# Side-chain swaps in a nanobody against ribosome-binding factor A

The starting design is a nanobody (VHH) that sits across strands of ribosome-binding factor A from Gemmatimonadota and reaches the adjoining loops and helices. All structures and changes in binding described here are predicted, not measured.

Target sequence: MRAPRRRPDQVGETIRQVIADLLLTELRDPRIGFATVTGVLVTPDLSVATVRVSVMGTEEERAQALEGLSSAAGFLRGRVGRALTARIVPELRFELDRGLEHAARINQILSELRPPEPEAPAGDEATEGNPGEPAS

Starting design: QVQLVESGGGLVQAGGSLRLSCAASGFTSSIGQMAWFRRAPGKEREFVAAIYVRSGITFYTDSVKGRFTISRDHAKNTVSLQMNSLRPEDTAVYYCATYDQSTLLYYWGQGTRVTVSA

The two are predicted to dock like this:
């Protein structure tokens, strides 16, 4: 039903699902790498949708992924328009989301702080002089 | 319970090969992509390779292109990293990771250690 105007958060969630699926199944741009859609914020007038994307990698790899996604914006917008069945389809803008990368890094650090050794006949699994991951 | 388990790490001489495996279990939706990362002593974790499972499209960081191959075993829900022509600078703990679209979270394995002696 086109007539009822949806709330921006509902439109945003639909866009997130569509783009996330297309990322996994149809986008072939090698610049995109290991990228994930983490959220979509839509303006109150539904004219612009800002797609937040998490990319694990170097800063250059992140910039390349953003370029790949932006170059596909027209294709993605067309697919979004079909899913929304709306007269007006938001313009897609892409931004990096660094929140999930930060959380993953914290979990990595916490795992490196685990107690060093079990005492029981532990010589079997542990090779002398090689703990888990060295600190960063 | 959602889990990624790496295996296949070890000690190898420079020029040698190792094959790492990552087994995924407990995911409610099919896994769409999987990646390998590594952390060398004193460095930040860095991207190594990724595969989009359905399309088979692969990505590699420049330093491993031509030496490492990521592949999938569709029947076992596993992803492998074949590492050839290993160098001492490949020494690191290697992690596999995935993003679950249903939970919107990254999941990481515990890591497997690779040591390449000169």
């Amino acid at each position: 039903m086109r007539a009822p105007r949806r709330r921006p958060d509902q439109v945003g969630e639909t866009i997130r699902q569509v783009i996330a699926d297309l990322l996994l199944t149809e986008l072939r741009d090698p610049r995109i790498g290991f990228a994930t859609v983490t959220g979509v914020l839509v303006t109150p007038d539904l004219s612009v949708a800002t797609v937040r994307v998490s990319v694990m990698g170097t800063e250059e790899e992140r910039a390349q992924a953003l370029e790949g996604l932006s170059s596909a914006a027209g294709f993605l917008r067309g697919r979004v328009g079909r899913a929304l069945t709306a007269r007006i389809v938001p313009e897609l803008r892409f931004e990096l989301d660094r929140g999930l990368e930060h959380a993953a890094r914290i979990n990595q650090i916490l795992s490196e702080l685990r107690p060093p050794e079990p005492e029981a006949p532990a010589g079997d699994e542990a090779t002398e002089g090689n703990p888990g991951e060295p600190a960063s | 319970q959602v889990q990624l388990v790496e295996s296949g790490g070890g000690l190898v001489q420079a020029g040698g090969s190792l094959r790492l495996s990552c087994a995924a279990s407990g995911f409610t939706s099919s896994i769409g992509q999987m990646a390998w990362f590594r952390r060398a002593p004193g460095k930040e974790r860095e991207f190594v390779a990724a595969i989009y499972v359905r399309s088979g499209i692969t990505f590699y960081t420049d330093s491993v292109k031509g030496r490492f191959t990521i592949s999938r075993d569709h029947a076992k829900n596993t992803v492998s990293l074949q590492m050839n022509s290993l160098r001492p600078e490949d020494t690191a703990v290697y992690y596999c990771a995935t993003y679950d679209q249903s939970t919107l979270l990254y999941y990481w394995g515990q890591g497997t250690r690779v040591t390449v002696s000169a």

Numbering is sequential along each chain and follows no antibody scheme. Target F34 lies at the centre of the site, surrounded by binder Q33, A35, F37 and Y106. In CDR2, Y52 rests on target L23 and L24, I57 on R28, and F59 on P30 and G33. In CDR3, Y99 and Y106 both meet target L100, and Y106 hydrogen-bonds to target T36 and S54. Framework residues F37 and W108 cover target M56, while binder R39 and R45 reach target Q108, the former also pairing with target E112.

## G to N at position 32 and S to Q at position 55

Binder G32 in CDR1 only grazes target L24, and S55 in CDR2 has no lasting contact. With both swaps, the binder may well bind the target less avidly than the starting design. The mutant has no reliably modelled pose, and the effects of the two swaps cannot be separated. Neither is kept.

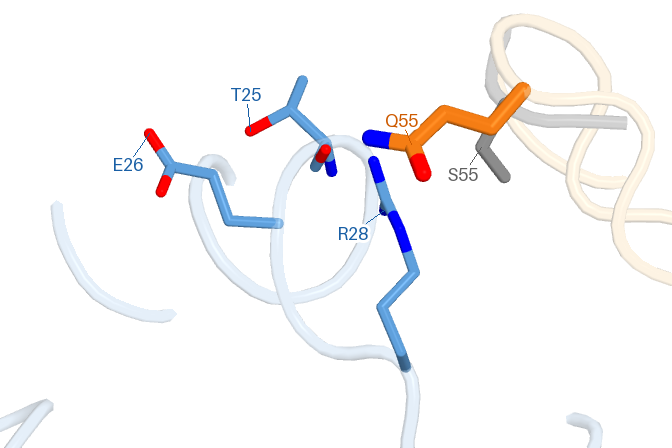
S to Q at position 55, overlaid on the earlier pose, with the old side chain gray, the new one orange and target T25, E26 and R28 blue. These views use one predicted model apiece and draw its polar contacts as dashes; the text goes by what most predictions agree on, which may be fewer bonds.

## L to E at position 105

Binder L105 in CDR3 makes no consistent contact with the target. With glutamate in place, the binder is predicted to outperform the starting design, and this mutant becomes the best design so far. E105 also lacks a steady partner, but the pose shifts: binder Y52 gains a hydrogen bond to the backbone of target A35, Y99 meets target T38, and Q101 meets target A20. The benefit is probably indirect, perhaps through the way CDR3 settles.

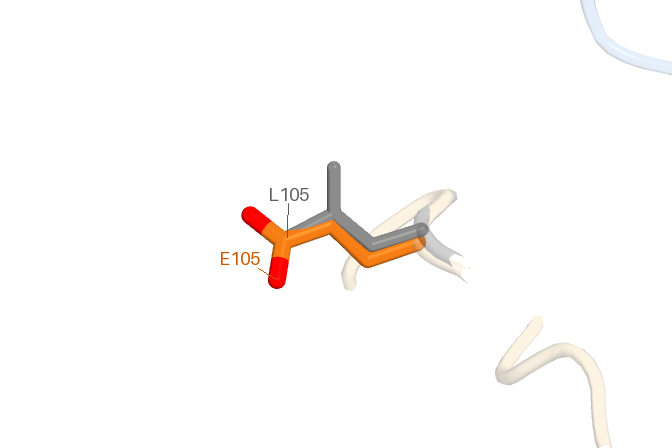
L to E at position 105, with no target residue near enough to be drawn.

## Y to L at position 52

Binder Y52 lies against target L23 and L24 and hydrogen-bonds to the target backbone at G33 and A35. Due to the swap to leucine, the predicted interaction is severely undermined. No dependable pose emerges. Leucine is hydrophobic like its target neighbours, but its side chain cannot donate a hydrogen bond, which may explain the loss.

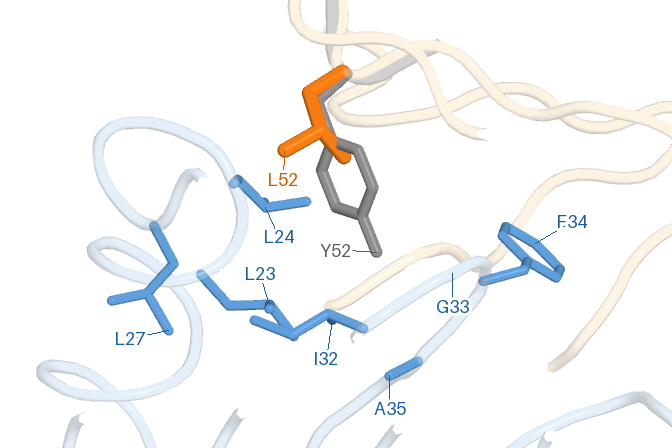
Y to L at position 52, overlaid on the earlier pose near target L23, L24, G33 and A35.

## Y to V at position 52

Valine replaces the same tyrosine, which links the two target leucines with the nearby backbone. With this swap, the binder may well bind the target far less avidly. Its placement is uncertain, but a short, branched, nonpolar side chain presumably cannot span this part of the site.

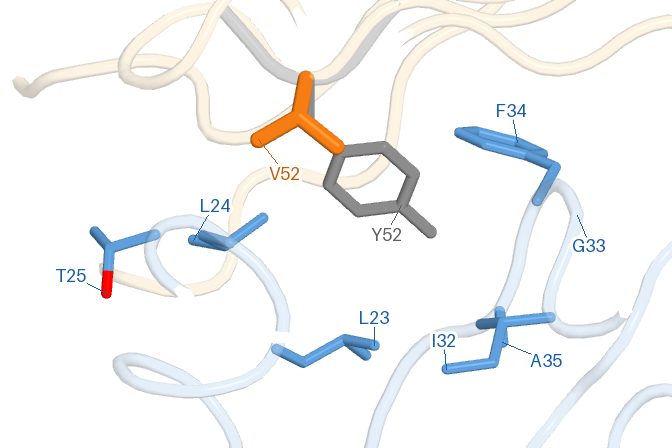
Y to V at position 52, overlaid on the earlier pose near target L23, L24, G33 and A35.

## Q to F at position 101

Binder Q101 in CDR3 hydrogen-bonds to target R16 and rests on A20. With phenylalanine in place, the binder is expected to fall far short of the best design so far. The new contacts cannot be assigned with confidence. Phenylalanine lacks a polar tip, so the position may need a group that can hydrogen-bond.

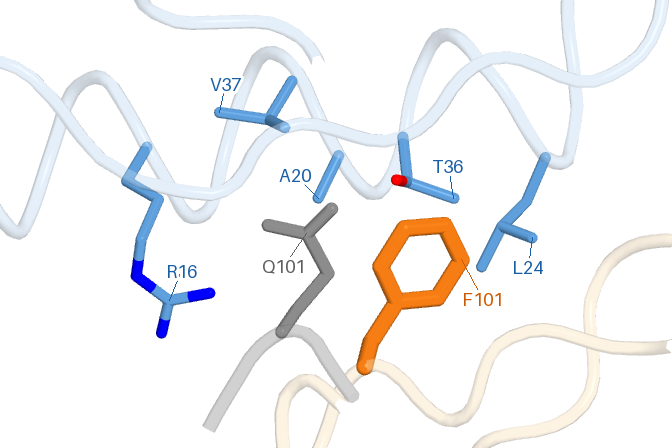
Q to F at position 101, with target R16, A20, L24, T36 and V37.

## Y to N at position 52

This swap puts a small amide where binder Y52 touches target L23, L24, G33 and A35. Due to the asparagine, the modelled interaction is greatly weakened. The mutant finds no convincing pose. Polarity alone appears insufficient, probably because asparagine is too short to reach the target backbone.

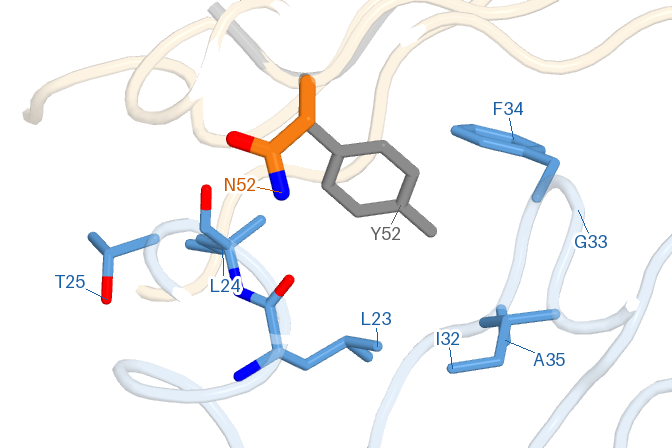
Y to N at position 52, overlaid on the earlier pose near target L23, L24, G33 and A35.

## Q to M at position 33 and Q to N at position 101

Binder Q33 lies against target L24 and F34 and hydrogen-bonds to the backbone of target A35, while binder Q101 engages target R16 and A20. With both glutamines replaced, the binder may well bind much less avidly. No trustworthy pose results. Methionine removes one amide and asparagine draws the other back, so either swap could cost a hydrogen bond.

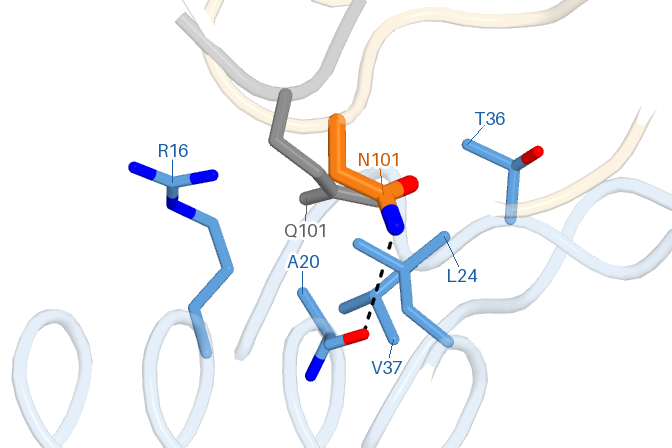
Q to N at position 101, with target R16, A20, L24, T36 and V37.

## G to K at position 32

Binder G32 makes only glancing contact with target L24. With lysine in place, the binder is predicted to underperform the best design so far by a wide margin. The pose is unresolved, and so slight a contact does not explain the loss. Glycine may allow a tight fit or a CDR1 conformation that larger residues disturb.

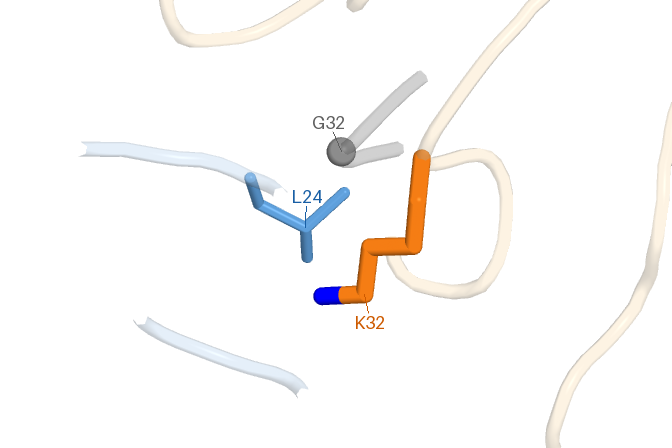
G to K at position 32, beside target L24.

## Q to L at position 33 and Y to L at position 99

Binder Q33 contacts target L24, F34 and the A35 backbone, and binder Y99 lies over target T36 and T38. Due to the two leucines, the computed interaction is strongly undermined. The mutant cannot be placed reliably. Loss of the backbone hydrogen bond from Q33 is a plausible cause, although the swap at position 99 may contribute.

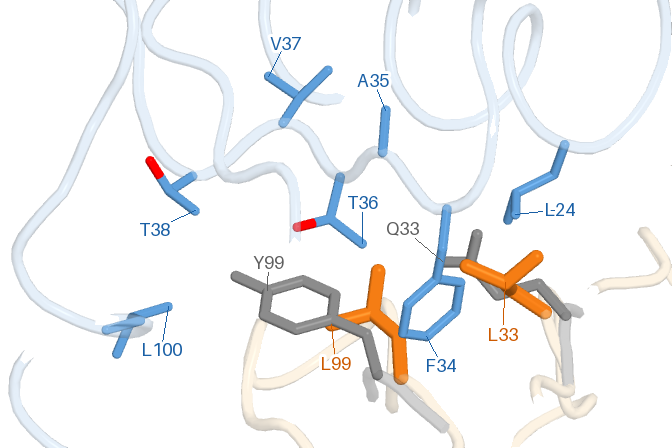
Q to L at position 33 and Y to L at position 99, overlaid on the earlier pose near target L24, F34, A35, T36 and T38.

## T to L at position 98

Binder T98, at the base of CDR3, just brushes target F34. With leucine there, the binder may well hold the target far less tightly. No clear pose is obtained, and the contacts offer little explanation. The larger side chain might crowd the loop base.

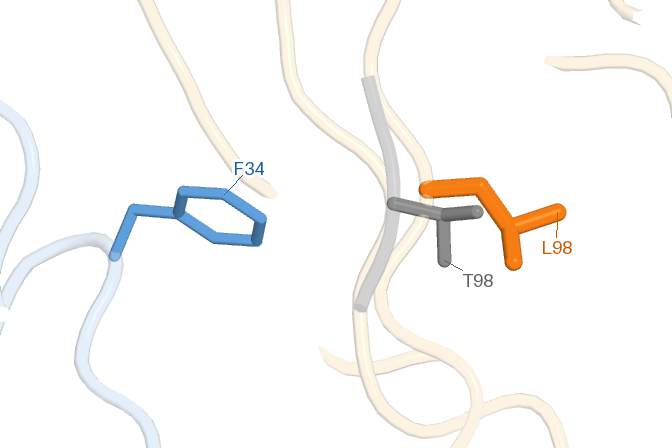
T to L at position 98, overlaid on the earlier pose beside target F34.

## Q to G at position 33

Glycine removes the binder side chain that touches target L24 and F34 and bonds to the A35 backbone. With this swap in place, the binder is expected to trail the best design so far by a long way. Although its pose is uncertain, this single swap suggests that Q33 matters in its own right, through its contacts or by keeping CDR1 less flexible.

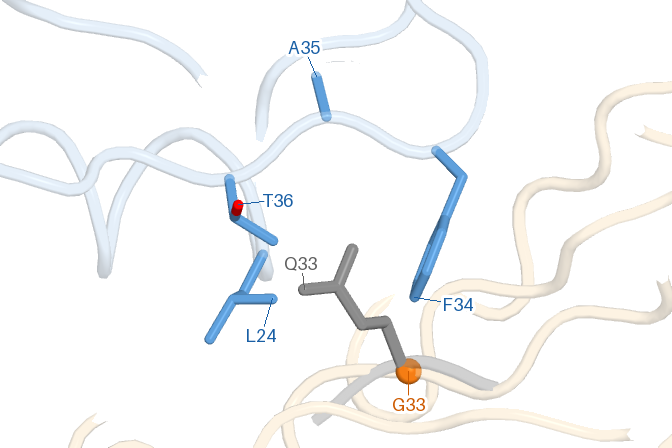
Q to G at position 33, overlaid on the earlier pose near target L24, F34, A35 and T36.

## Q to Y at position 101

Tyrosine replaces the binder glutamine that bonds to target R16 and touches A20. The swap leaves the predicted strength of the interaction essentially undisturbed, and Q101 is retained. In a shifted pose, Y101 lies against target A20, L24 and T36 and hydrogen-bonds to the V37 backbone. Phenylalanine differs only in lacking the hydroxyl, so this new bond probably helps offset the one lost to R16.

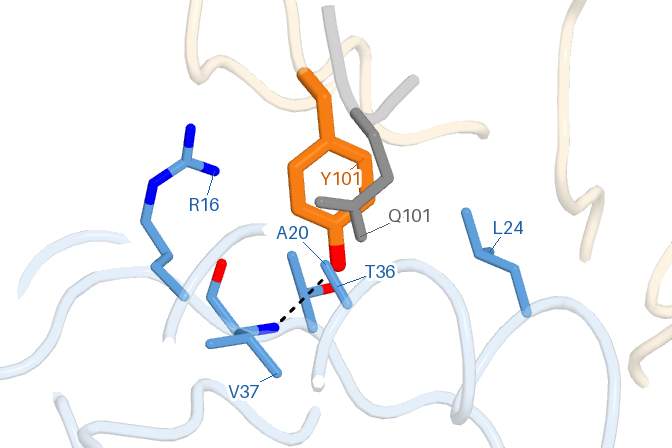
Q to Y at position 101, with target R16, A20, L24, T36 and V37.

## S to T at position 55

In the best design so far, binder S55 rests on target T25. With threonine there, the binder may well bind the target more avidly, and the swap is carried forward alongside E105. T55 still touches target T25, while the pose shifts and binder R54 loses a salt bridge to target D21. The added methyl group may improve the fit or steady CDR2, but the contacts alone do not explain the gain.

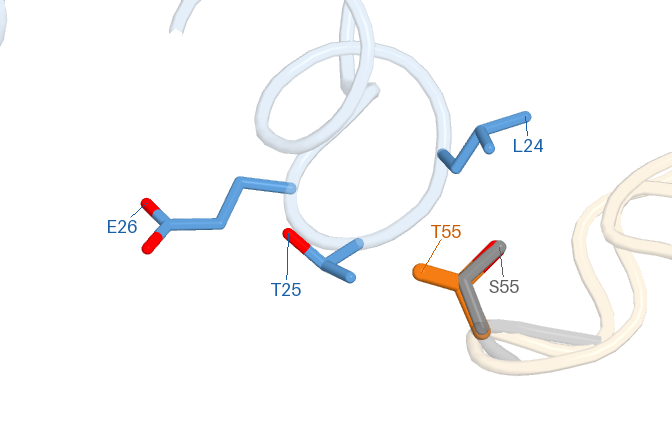
S to T at position 55, with the old binder overlaid on the new pose near target L24, T25 and E26.

## Q to F at position 101 in the T55 background

With T55 present, binder Q101 still bonds to target R16 and touches A20. With phenylalanine in place, the binder is again predicted to fall well below the best design so far, by a large margin. Once more no pose is secure, consistent with a need for a polar tip on a side chain at this spot.

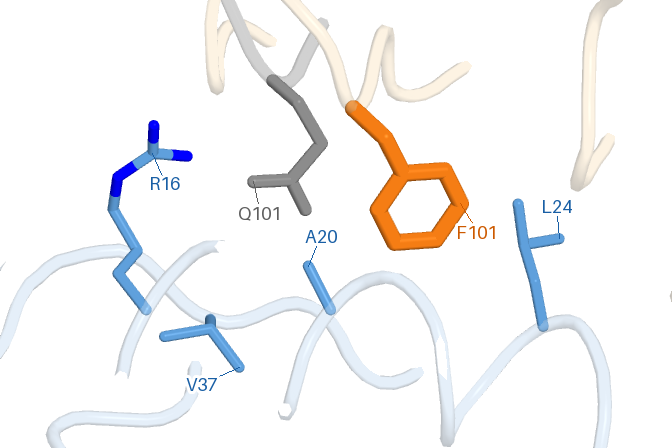
Q to F at position 101, with target R16, A20, L24 and V37.

## Y to R at position 52 and Y to V at position 99

Binder Y52 touches target L23, L24 and G33 and bonds to the G33 and A35 backbone, while binder Y99 lies on target T36 and L100. Due to the paired swaps, the predicted interaction is reinforced, and both are kept.

R52 hydrogen-bonds to the backbone of target L23 and G33 and still lies against L24. Arginine probably supplies the combination of length and hydrogen-bond donors that leucine, valine and asparagine lack. V99 sits on target F34 and T36. As the pose shifts, binder F47 meets target G33, and binder R54 leaves target T25 to regain its salt bridge with D21. Binder Q101 loses target R16 and A20, and binder E46 approaches the like-charged target E61. Neither swap is tested alone, so the gain belongs to the pair.

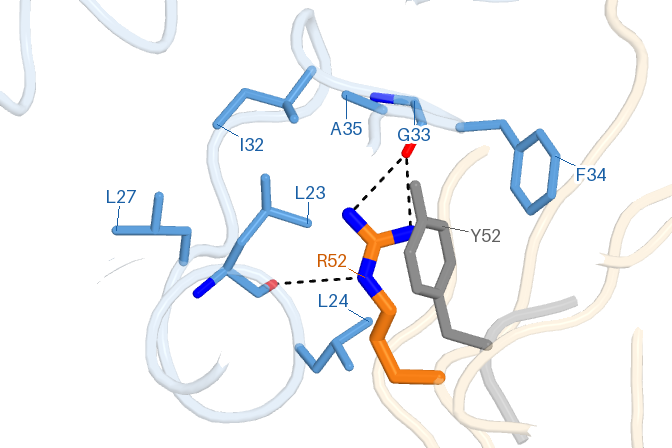
Y to R at position 52, with target L23, L24, G33, F34 and A35.

## The design with R52, T55, V99 and E105

The best design overall carries these four swaps. Its interface is modelled with confidence, and its predicted binding is far better than that of the starting design.

Final design: QVQLVESGGGLVQAGGSLRLSCAASGFTSSIGQMAWFRRAPGKEREFVAAIRVRTGITFYTDSVKGRFTISRDHAKNTVSLQMNSLRPEDTAVYYCATVDQSTLEYYWGQGTRVTVSA

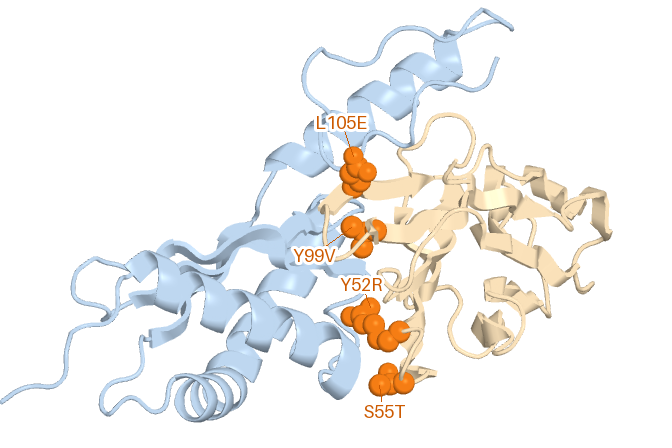
The whole final complex, with the target pale blue, the binder pale orange and side chains that differ from the start as orange spheres.

## What the target wants from a binder

The predictions favor a nonpolar cover over target F34 and M56, supplied by binder A35, F37, F47, V99, Y106 and W108, with I57 and F59 on the target loop from R28 to G33. Apart from position 99, these residues are not varied, so their roles are inferred from contacts.

Around this patch, the predictions favor side chains that pack while hydrogen-bonding to the target backbone: glutamine at binder position 33 and a long donor at 52, either tyrosine or, together with V99, arginine. Threonine is preferred to serine at 55, and glutamate to leucine at 105 despite the lack of a steady contact. Position 101 accepts glutamine or tyrosine where tested, although its contacts lapse in the final pose.

The predictions disfavor shorter side chains at 52, removal of the Q33 side chain, phenylalanine at 101, and bulkier replacements such as lysine at 32 or leucine at 98, even though those last two positions hardly meet the target.